Target, an anti-sigma factor antagonist from Pseudonocardiaceae (possibly one domain of it): MLALSVESHRTGCAVVDVAGELDLTGARKVLEKLDRLIAEGRVRVVLDMSGVSFCGAQAMSVLVRTRARAQREGGWLRLAAVPPHVRRVFVRTDLDRLFPHYPDVASAASGRSVSAPAPRVPEQKSGT

Starting antibody Fv: VH: QVQLQQPGAELVKPGASVKLSCKASGYSFTNEFSHWVKQRPGHGLEWIGEIFPYVSMTNYNEKIQKKATLTADKSSSTAFMQLSSLTSEDSAVYYCARYDSEIGKWVWGAGTTVTVSS VL: DILLTQSPAILSVSPGERVSFSCRASQSVSYFLHWYQQRTNGSPRLLIKYVKRLESGIPSRFSGSGSGTDFTLSINSVESEDIANYYCQQTFGLTETFGSGTKLEIK

Co-folded model of the target and the binder:
């Protein structure tokens, strides 16, 4: 069973706490929540994954799709506190190149990661 | 700015395979989904699937997944769709589409008309 | 798969009239409903995203409304350039679908 909650960070981004299993059903709930935030103009999002027990292939596809949706709106999606067992799958599938490691919400909100950047931005910046 | 180049037409025999291309001009080919859409003459639009080239992640319409296989070549900025075991039901225009972040819009190719005839 | 049913199949109106296109989903698609225009011999063009958000460059005579399973595209004063097929699209899950389409004709 997946639990979701949303709060604002003092830097202005949205923080979505996720707890439980990110199977197909959980991935759809995350997708719906994140896209609603984006539609409301909250286009900079941190997904706190510290409570995630499982992340399946469909959930990984949803994360990539949602990242793309946020970027199309001039924002970003960042993952905080991805558990080590999920992180290892990310590395094997090259998803760590899309989702830099952020050990906590504060680092994700500020954009400071500890892994090497995979794609060279443009900063995607941001093209903000 | 992204432009999507597709060959105009392919004439193929029943039972054969064809590999359709969609060449993107512009940056960020790998960091955005390429979508494929089928349209039979006189019919509506049918989503085939999508690929995210950076990690080769694909999602397919379940009804037609075995018909189509999506791949991408990052070095040439080209998405491909292979259609197998062609029948007359596969005669259609096949569009590719992707988001262009520089102009903030979805861009569609002009489509490839596939004609399956003996 | 989520089935999108559009009705009617053909709309015939006079220039300047208001017209509405209906799209019904077989199950809720939340806000993930979009509208496309396709002119004869043209590629599809996105008009409206997320039910009611007008895509950049689309004339303000187009609008969208609805929620859940029932959605409407409206043109408040039809122009001759609006002769086209109109499709709704859902992107709720990993699988996307298009509606059956409605053709707009000018009498």
């Amino acid at each position: 069973m997946l639990a979701l909650s949303v709060e604002s960070h003092r830097t202005g981004c949205a923080v979505v706490d996720v707890a439980g299993e990110l199977d197909l059903t959980g991935a759809r709930k995350v997708l719906e929540k994140l896209d609603r935030l984006i539609a409301e103009g909250r286009v900079r999002v941190v997904l706190d994954m510290s409570g995630v027990s499982f992340c399946g292939a469909q959930a990984m596809s949803v994360l990539v799709r949602t990242r793309a949706r946020a970027q199309r709106e001039g924002g970003w999606l960042r993952l905080a506190a991805v558990p080590p067992h999920v992180r290892r799958v990310f590395v094997r599938t090259d998803l760590d190149r899309l989702f830099p490691h952020y050990p906590d919400v504060a680092s994700a909100a500020s954009g400071r990661s500890v892994s090497a950047p995979a794609p060279r931005v443009p900063e995607q910046k941001s093209g903000t | 700015q992204v432009q999507l180049q597709q060959p105009g037409a392919e004439l193929v025999k029943p039972g054969a395979s064809v590999k359709l291309s969609c060449k993107a001009s512009g940056y960020s080919f790998t960091n955005e989904f390429s979508h494929w859409v089928k349209q039979r003459p006189g019919h509506g639009l049918e989503w085939i699937g999508e690929i995210f080239p950076y990690v080769s992640m694909t999602n397919y319409n379940e009804k037609i997944q075995k018909k189509a296989t999506l791949t991408a070549d990052k070095s040439s900025s080209t998405a491909f769709m292979q259609l197998s075991s062609l029948t007359s039901e596969d005669s259609a225009v096949y569009y590719c589409a992707r988001y262009d972040s520089e102009i903030g819009k979805w861009v569609w190719g002009a489509g490839t008309t596939v004609t399956v005839s003996s | 798969d989520i089935l999108l049913t559009q009705s009617p199949a053909i709309l015939s109106v006079s220039p300047g009239e208001r017209v509405s296109f209906s799209c019904r989903a077989s199950q809720s698609v939340s806000y993930f409903l979009h509208w496309y225009q396709q002119r004869t011999n043209g590629s599809p063009r996105l008009l409206i995203k997320y039910v009611k958000r007008l895509e950049s460059g689309i004339p303000s005579r187009f609008s969208g409304s609805g929620s859940g399973t029932d959605f409407t595209l409206s043109i408040n004063s039809v122009e001759s350039e609006d002769i086209a097929n109109y499709y709704c699209q859902q992107t709720f899950g990993l699988t996307e679908t298009f509606g059956s389409g409605t053709k707009l004709e000018i009498k």

The site was largely helical and combined a nonpolar patch around Val64 and Leu98 with basic residues (Arg36, Arg65, Arg69, Arg72) and acidic ones (Glu32, Asp35, Glu73). The heavy chain covered the patch and Arg72, the light chain met the acidic residues, and both reached Arg65. Antibody residues carry the prefix H: (heavy) or L: (light) and are numbered sequentially along each chain; target residues have no prefix. Each mutant was made from the best design up to that point, called the working design. All structures and effects came from computation, and none was measured experimentally.

The first mutant combined H:F52W, H:Y99I and L:Y31K, and computed binding went down sharply. In the starting design, H:Phe52 lay against Val64 and Leu98, H:Tyr99 rested on Arg72 and hydrogen-bonded to its backbone, and L:Tyr31 lay against Arg36. The mutant could not be placed reliably on the target, so its contacts were unknown. Isoleucine lacks the tyrosine hydroxyl, but the loss could not be assigned to any one substitution.

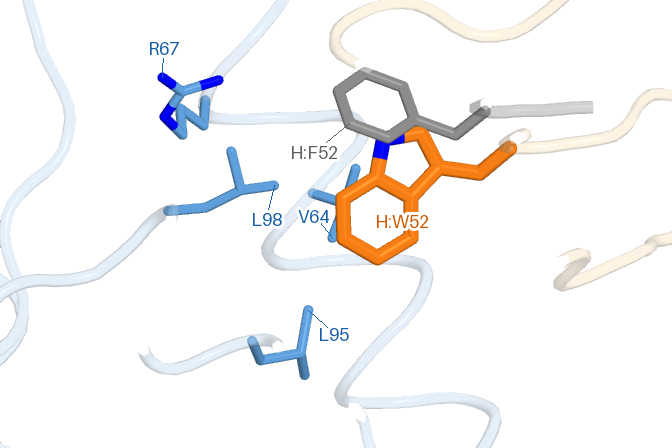
H:F52W is shown with Val64, Arg67, Leu95 and Leu98, with the old side chain gray, the new one orange and target residues blue. These views use one predicted model apiece and draw its polar contacts as dashes; some don't hold up in repeat predictions, and the text doesn't count them.

The single substitution H:F52R, in CDR-H2, was predicted to diminish binding greatly. Again, no dependable model of the complex emerged. Arginine replaced the ring on Val64 and Leu98 with a positive charge, which probably suited neither the nonpolar patch nor the target arginines around it.

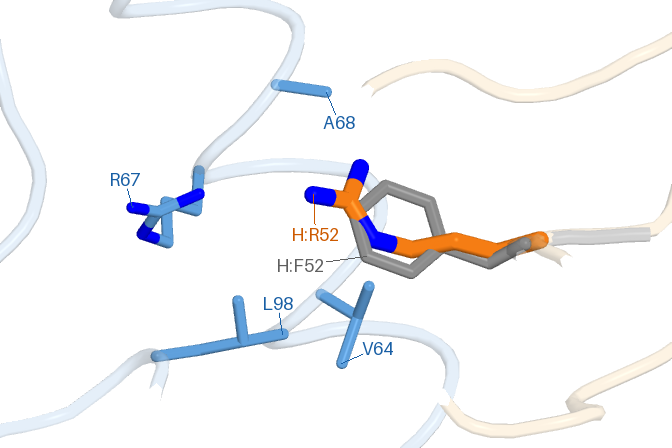
H:F52R is shown with Val64, Arg67, Ala68 and Leu98.

With H:E32K, L:Y31I and L:F92M together, the modelled interaction got weaker. H:Glu32 had formed a salt bridge with Arg72, whereas the lysine found no lasting partner. L:Ile31 touched Ala39 instead of Arg36, and L:Met92 settled against Glu32, which the phenylalanine had only grazed. Elsewhere, L:Glu96 gained a salt bridge with Arg69, and L:Ser30 lost its hydrogen bond to Glu32. The charge reversal beside Arg72 was a plausible cause of the decline, although it was not tested alone.

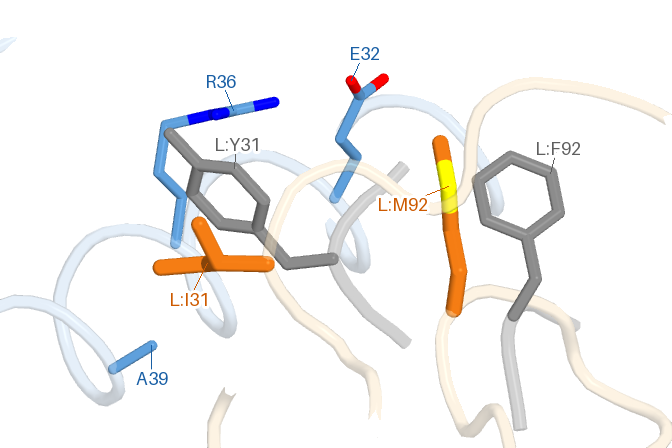
L:F92M and L:Y31I are shown with Glu32, Arg36 and Ala39.

L:F92L, in CDR-L3, left computed binding about the same. Leucine lay against Glu32, where phenylalanine had only brushed Leu31 and Glu32. Meanwhile, L:Ser30 lost its hydrogen bond to Glu32, and L:Tyr31 came away from Arg36. These changes may have offset each other, and the substitution was not kept.

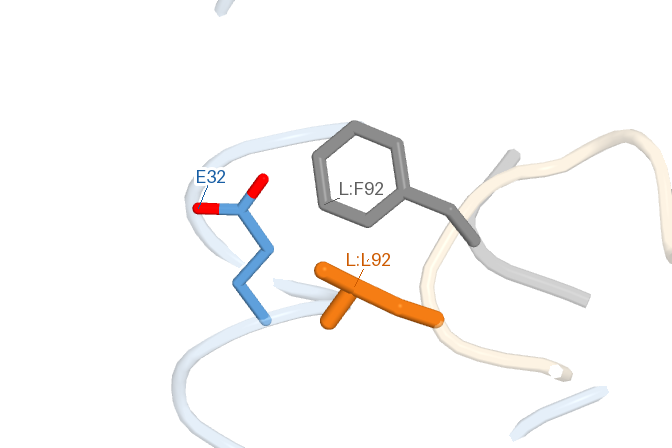
L:F92L is shown with Glu32.

The CDR-L2 substitution L:Y50V was predicted to be harmless but brought no gain, and it was set aside. The tyrosine had made marginal contact with Asp35 and Arg69, and the shorter valine made none that persisted. The accompanying losses, including the salt bridge from L:Lys49 to Glu73 and the hydrogen bond from L:Ser30 to Arg36, apparently cost little.

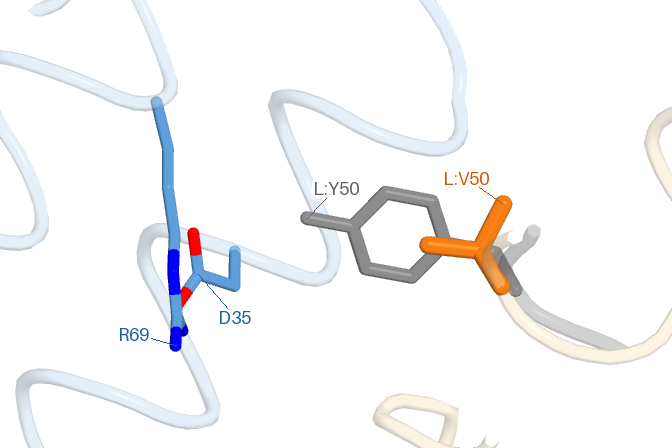
L:Y50V is shown with Asp35 and Arg69.

Combining L:F32W, L:R53Y and L:G93D was predicted to be harmful. L:Trp32 hydrogen-bonded to Asp35 and exchanged the phenylalanine's contact with Glu32 for one with Arg69. L:Asp93 kept the backbone hydrogen bond to Arg65 and added a salt bridge with Arg28. However, Glu73 lost its salt bridges with both L:Arg53 and L:Lys49, L:Tyr53 scarcely reached Ala39, and L:Ser30 lost its hydrogen bonds. Leaving Glu73 without a positive partner may have outweighed the gains, though the bulk of tryptophan could also have contributed.

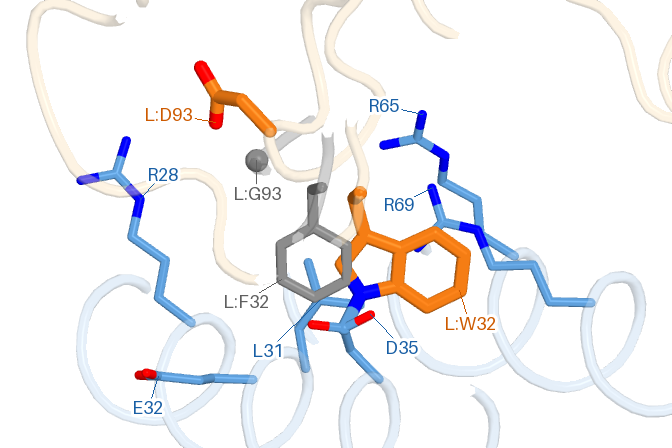
L:F32W and L:G93D are shown with Arg28, Glu32, Asp35, Arg65 and Arg69.

In the mutant carrying H:N31T, H:F52W and L:L94D, the modelled interaction became much weaker. H:Thr31 did not retain the asparagine's hydrogen bond to Arg67. L:Asp94 paired with Arg28 but gave up the leucine's contact with Gln58 and its backbone hydrogen bond to Arg65. H:Trp52 still covered Val64 and Leu98 and also reached Leu95, while nearby H:Val55 lost contact with Asp94. Both mutants containing H:F52W had thus fared badly, which cast suspicion on the larger ring without isolating its effect.

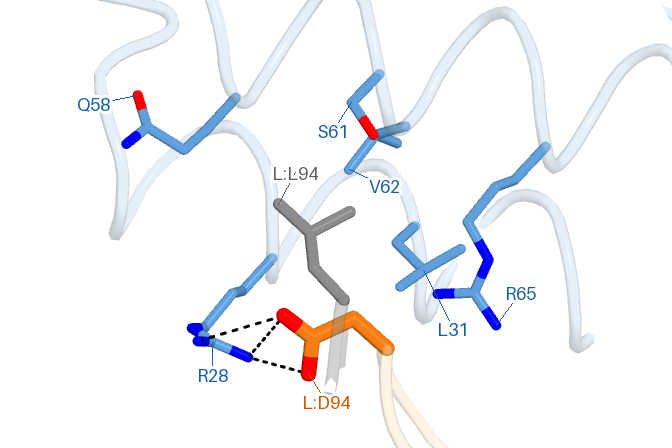
L:L94D is shown with Arg28, Leu31, Gln58 and Arg65.

Computed binding went down with H:F33L, in CDR-H1. The phenylalanine had lain across Val64, Arg65 and Ala68, on neighbouring turns of a helix, whereas leucine only skimmed Arg65, Ala68 and Arg72. Hydrophobic character alone therefore seemed insufficient here, and the broad face of a ring probably mattered.

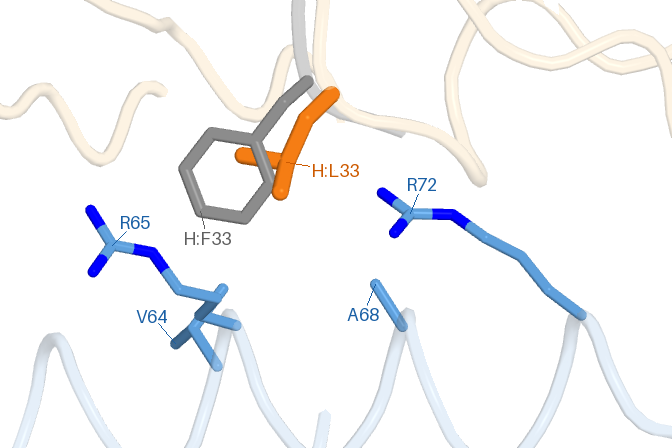
H:F33L is shown with Val64, Arg65, Ala68 and Arg72.

On its own, L:Y31K made little difference to the modelled interaction and was not adopted. Lysine touched Ala39 in place of the tyrosine's contact with Arg36, and L:Ser30 lost its hydrogen bonds to Glu32 and Arg36. This tolerance suggested that the large decline in the first mutant had come mainly from its heavy-chain substitutions.

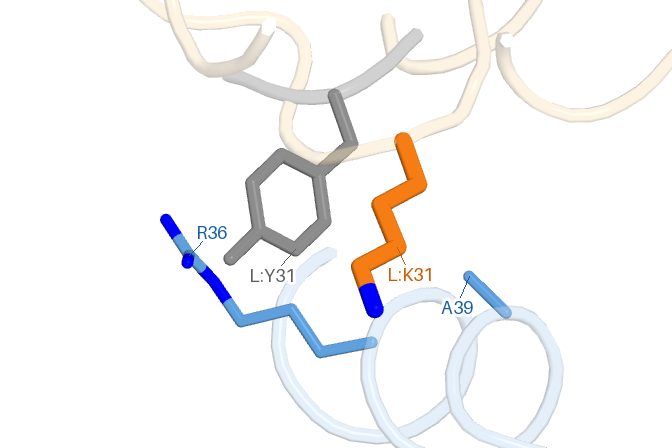
L:Y31K is shown with Arg36 and Ala39.

The combination of L:S30Y, L:F92K and L:G93D was predicted to be roughly neutral. Like the serine, L:Tyr30 hydrogen-bonded to Glu32, but it lay against Arg36 without bonding to it. L:Lys92 remained as peripheral as the phenylalanine, and L:Asp93 again paired with Arg28 while keeping its backbone bond to Arg65. Further contacts appeared, including a salt bridge from L:Glu96 to Arg69, so the contacts did not explain the absence of a gain. The starting sequence remained the working design.

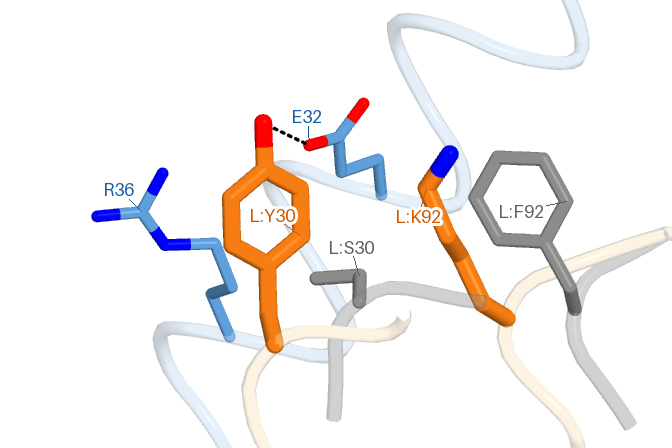
L:S30Y and L:F92K are shown with Glu32 and Arg36.

With H:S28G, H:F33Y and L:T95S together, computed binding went up, and this mutant became the working design. H:Tyr33 preserved the ring contacts with Val64, Arg65 and Ala68 and added a hydrogen bond to the Arg65 backbone. The other two positions had no persistent contact with the target before or after, and L:Ser30 lost its hydrogen bond to Glu32. The new hydroxyl was the likeliest source of the gain, although effects of the other substitutions on loop shape could not be excluded.

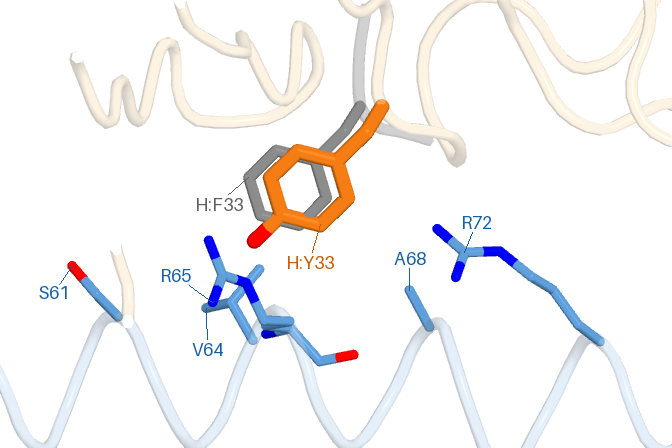
H:F33Y is shown with Ser61, Val64, Arg65, Ala68 and Arg72.

H:Y33I was predicted to diminish binding, so the tyrosine stayed. Isoleucine lost the hydrogen bond to the Arg65 backbone and the contact with Val64, and made only glancing contact with Arg65, Ala68 and Arg72. The close resemblance to the leucine result supported the inference that this helix surface needed an aromatic ring.

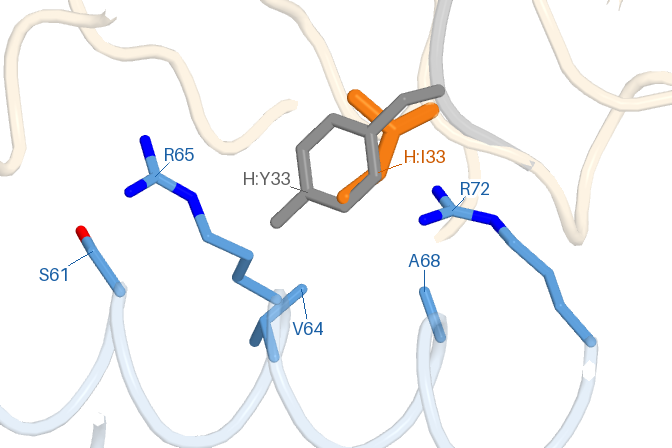
H:Y33I is shown with Ser61, Val64, Arg65, Ala68 and Arg72.

The CDR-L1 substitution L:F32V made the modelled interaction stronger and was carried into the working design. Valine lay against Asp35, just as the phenylalanine had. The new contacts arose elsewhere, between L:Tyr31 and Glu40, L:Lys49 and Glu73, and L:Tyr50 and Ile38. A smaller side chain may have let the surrounding light-chain residues settle closer to the target, an interpretation consistent with the decline of the earlier mutant that had tryptophan here.

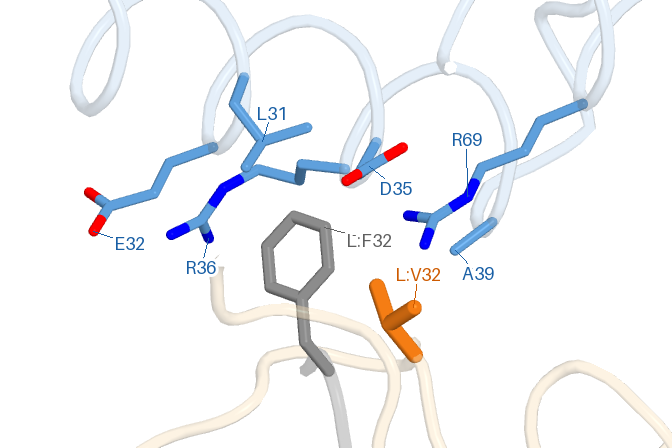
L:F32V is shown with Glu32, Asp35, Arg36, Ala39 and Arg69.

H:N31D left computed binding essentially unchanged and was not retained. In the working design, H:Asn31 no longer held its original hydrogen bond to Arg67, and aspartate formed a salt bridge with that residue. The attraction may have been offset by the cost of drawing the charged groups out of water.

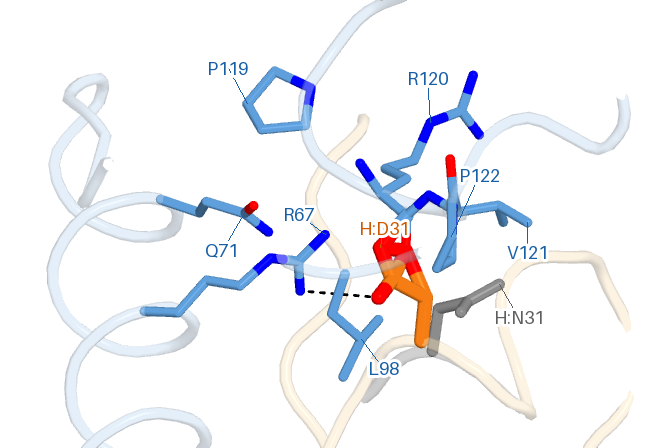
H:N31D is shown with nearby target residues, including Arg67, Gln71, Leu98 and Arg120.

The best design overall carried H:S28G, H:F33Y, L:F32V and L:T95S, and its predicted binding was far stronger than that of the starting antibody.

Final design: VH: QVQLQQPGAELVKPGASVKLSCKASGYGFTNEYSHWVKQRPGHGLEWIGEIFPYVSMTNYNEKIQKKATLTADKSSSTAFMQLSSLTSEDSAVYYCARYDSEIGKWVWGAGTTVTVSS VL: DILLTQSPAILSVSPGERVSFSCRASQSVSYVLHWYQQRTNGSPRLLIKYVKRLESGIPSRFSGSGSGTDFTLSINSVESEDIANYYCQQTFGLSETFGSGTKLEIK

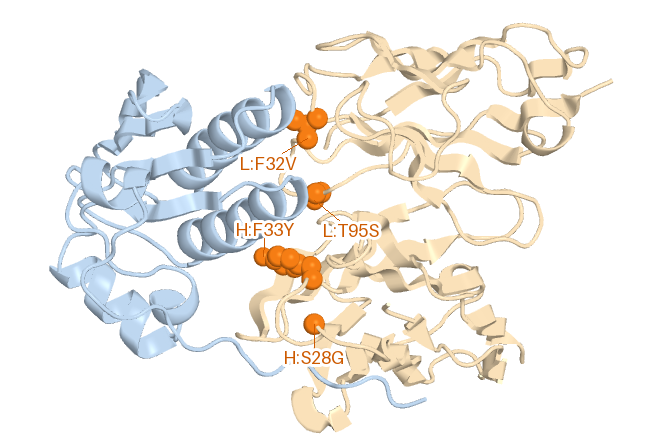
The whole final complex is shown with the target pale blue, the binder pale orange and the side chains that differ from the start as orange spheres.

Taken together, the predictions favored aromatic rings on the nonpolar surface formed by Val64, Ala68 and Leu98. The best-supported choices were H:Tyr33, which both covered the helix and bonded to its backbone, and H:Phe52. Around this core, the final model paired complementary charges: H:Glu32 with Arg72, H:Glu50 with Arg65, H:Glu62 with Arg28, L:Glu96 with Arg69, and L:Lys49 and L:Arg53 with Glu73. H:Tyr99 and H:Trp106 also lay against Arg72, although their individual contributions were not isolated. Opposite Asp35, the compact L:Val32 was preferred to phenylalanine, while positions L:31, L:50 and L:92 tolerated the single substitutions made in the starting design.

The predictions argued against aliphatic side chains at H:33 and arginine at H:52. Less directly, because the evidence came from combined substitutions, they also disfavored tryptophan at H:52, a positive charge at H:32 and removal of the basic partners of Glu73. Salt bridges introduced through aspartates facing Arg28 or Arg67 came with no predicted gain, so close fit against the helices appeared more valuable than extra charge pairs.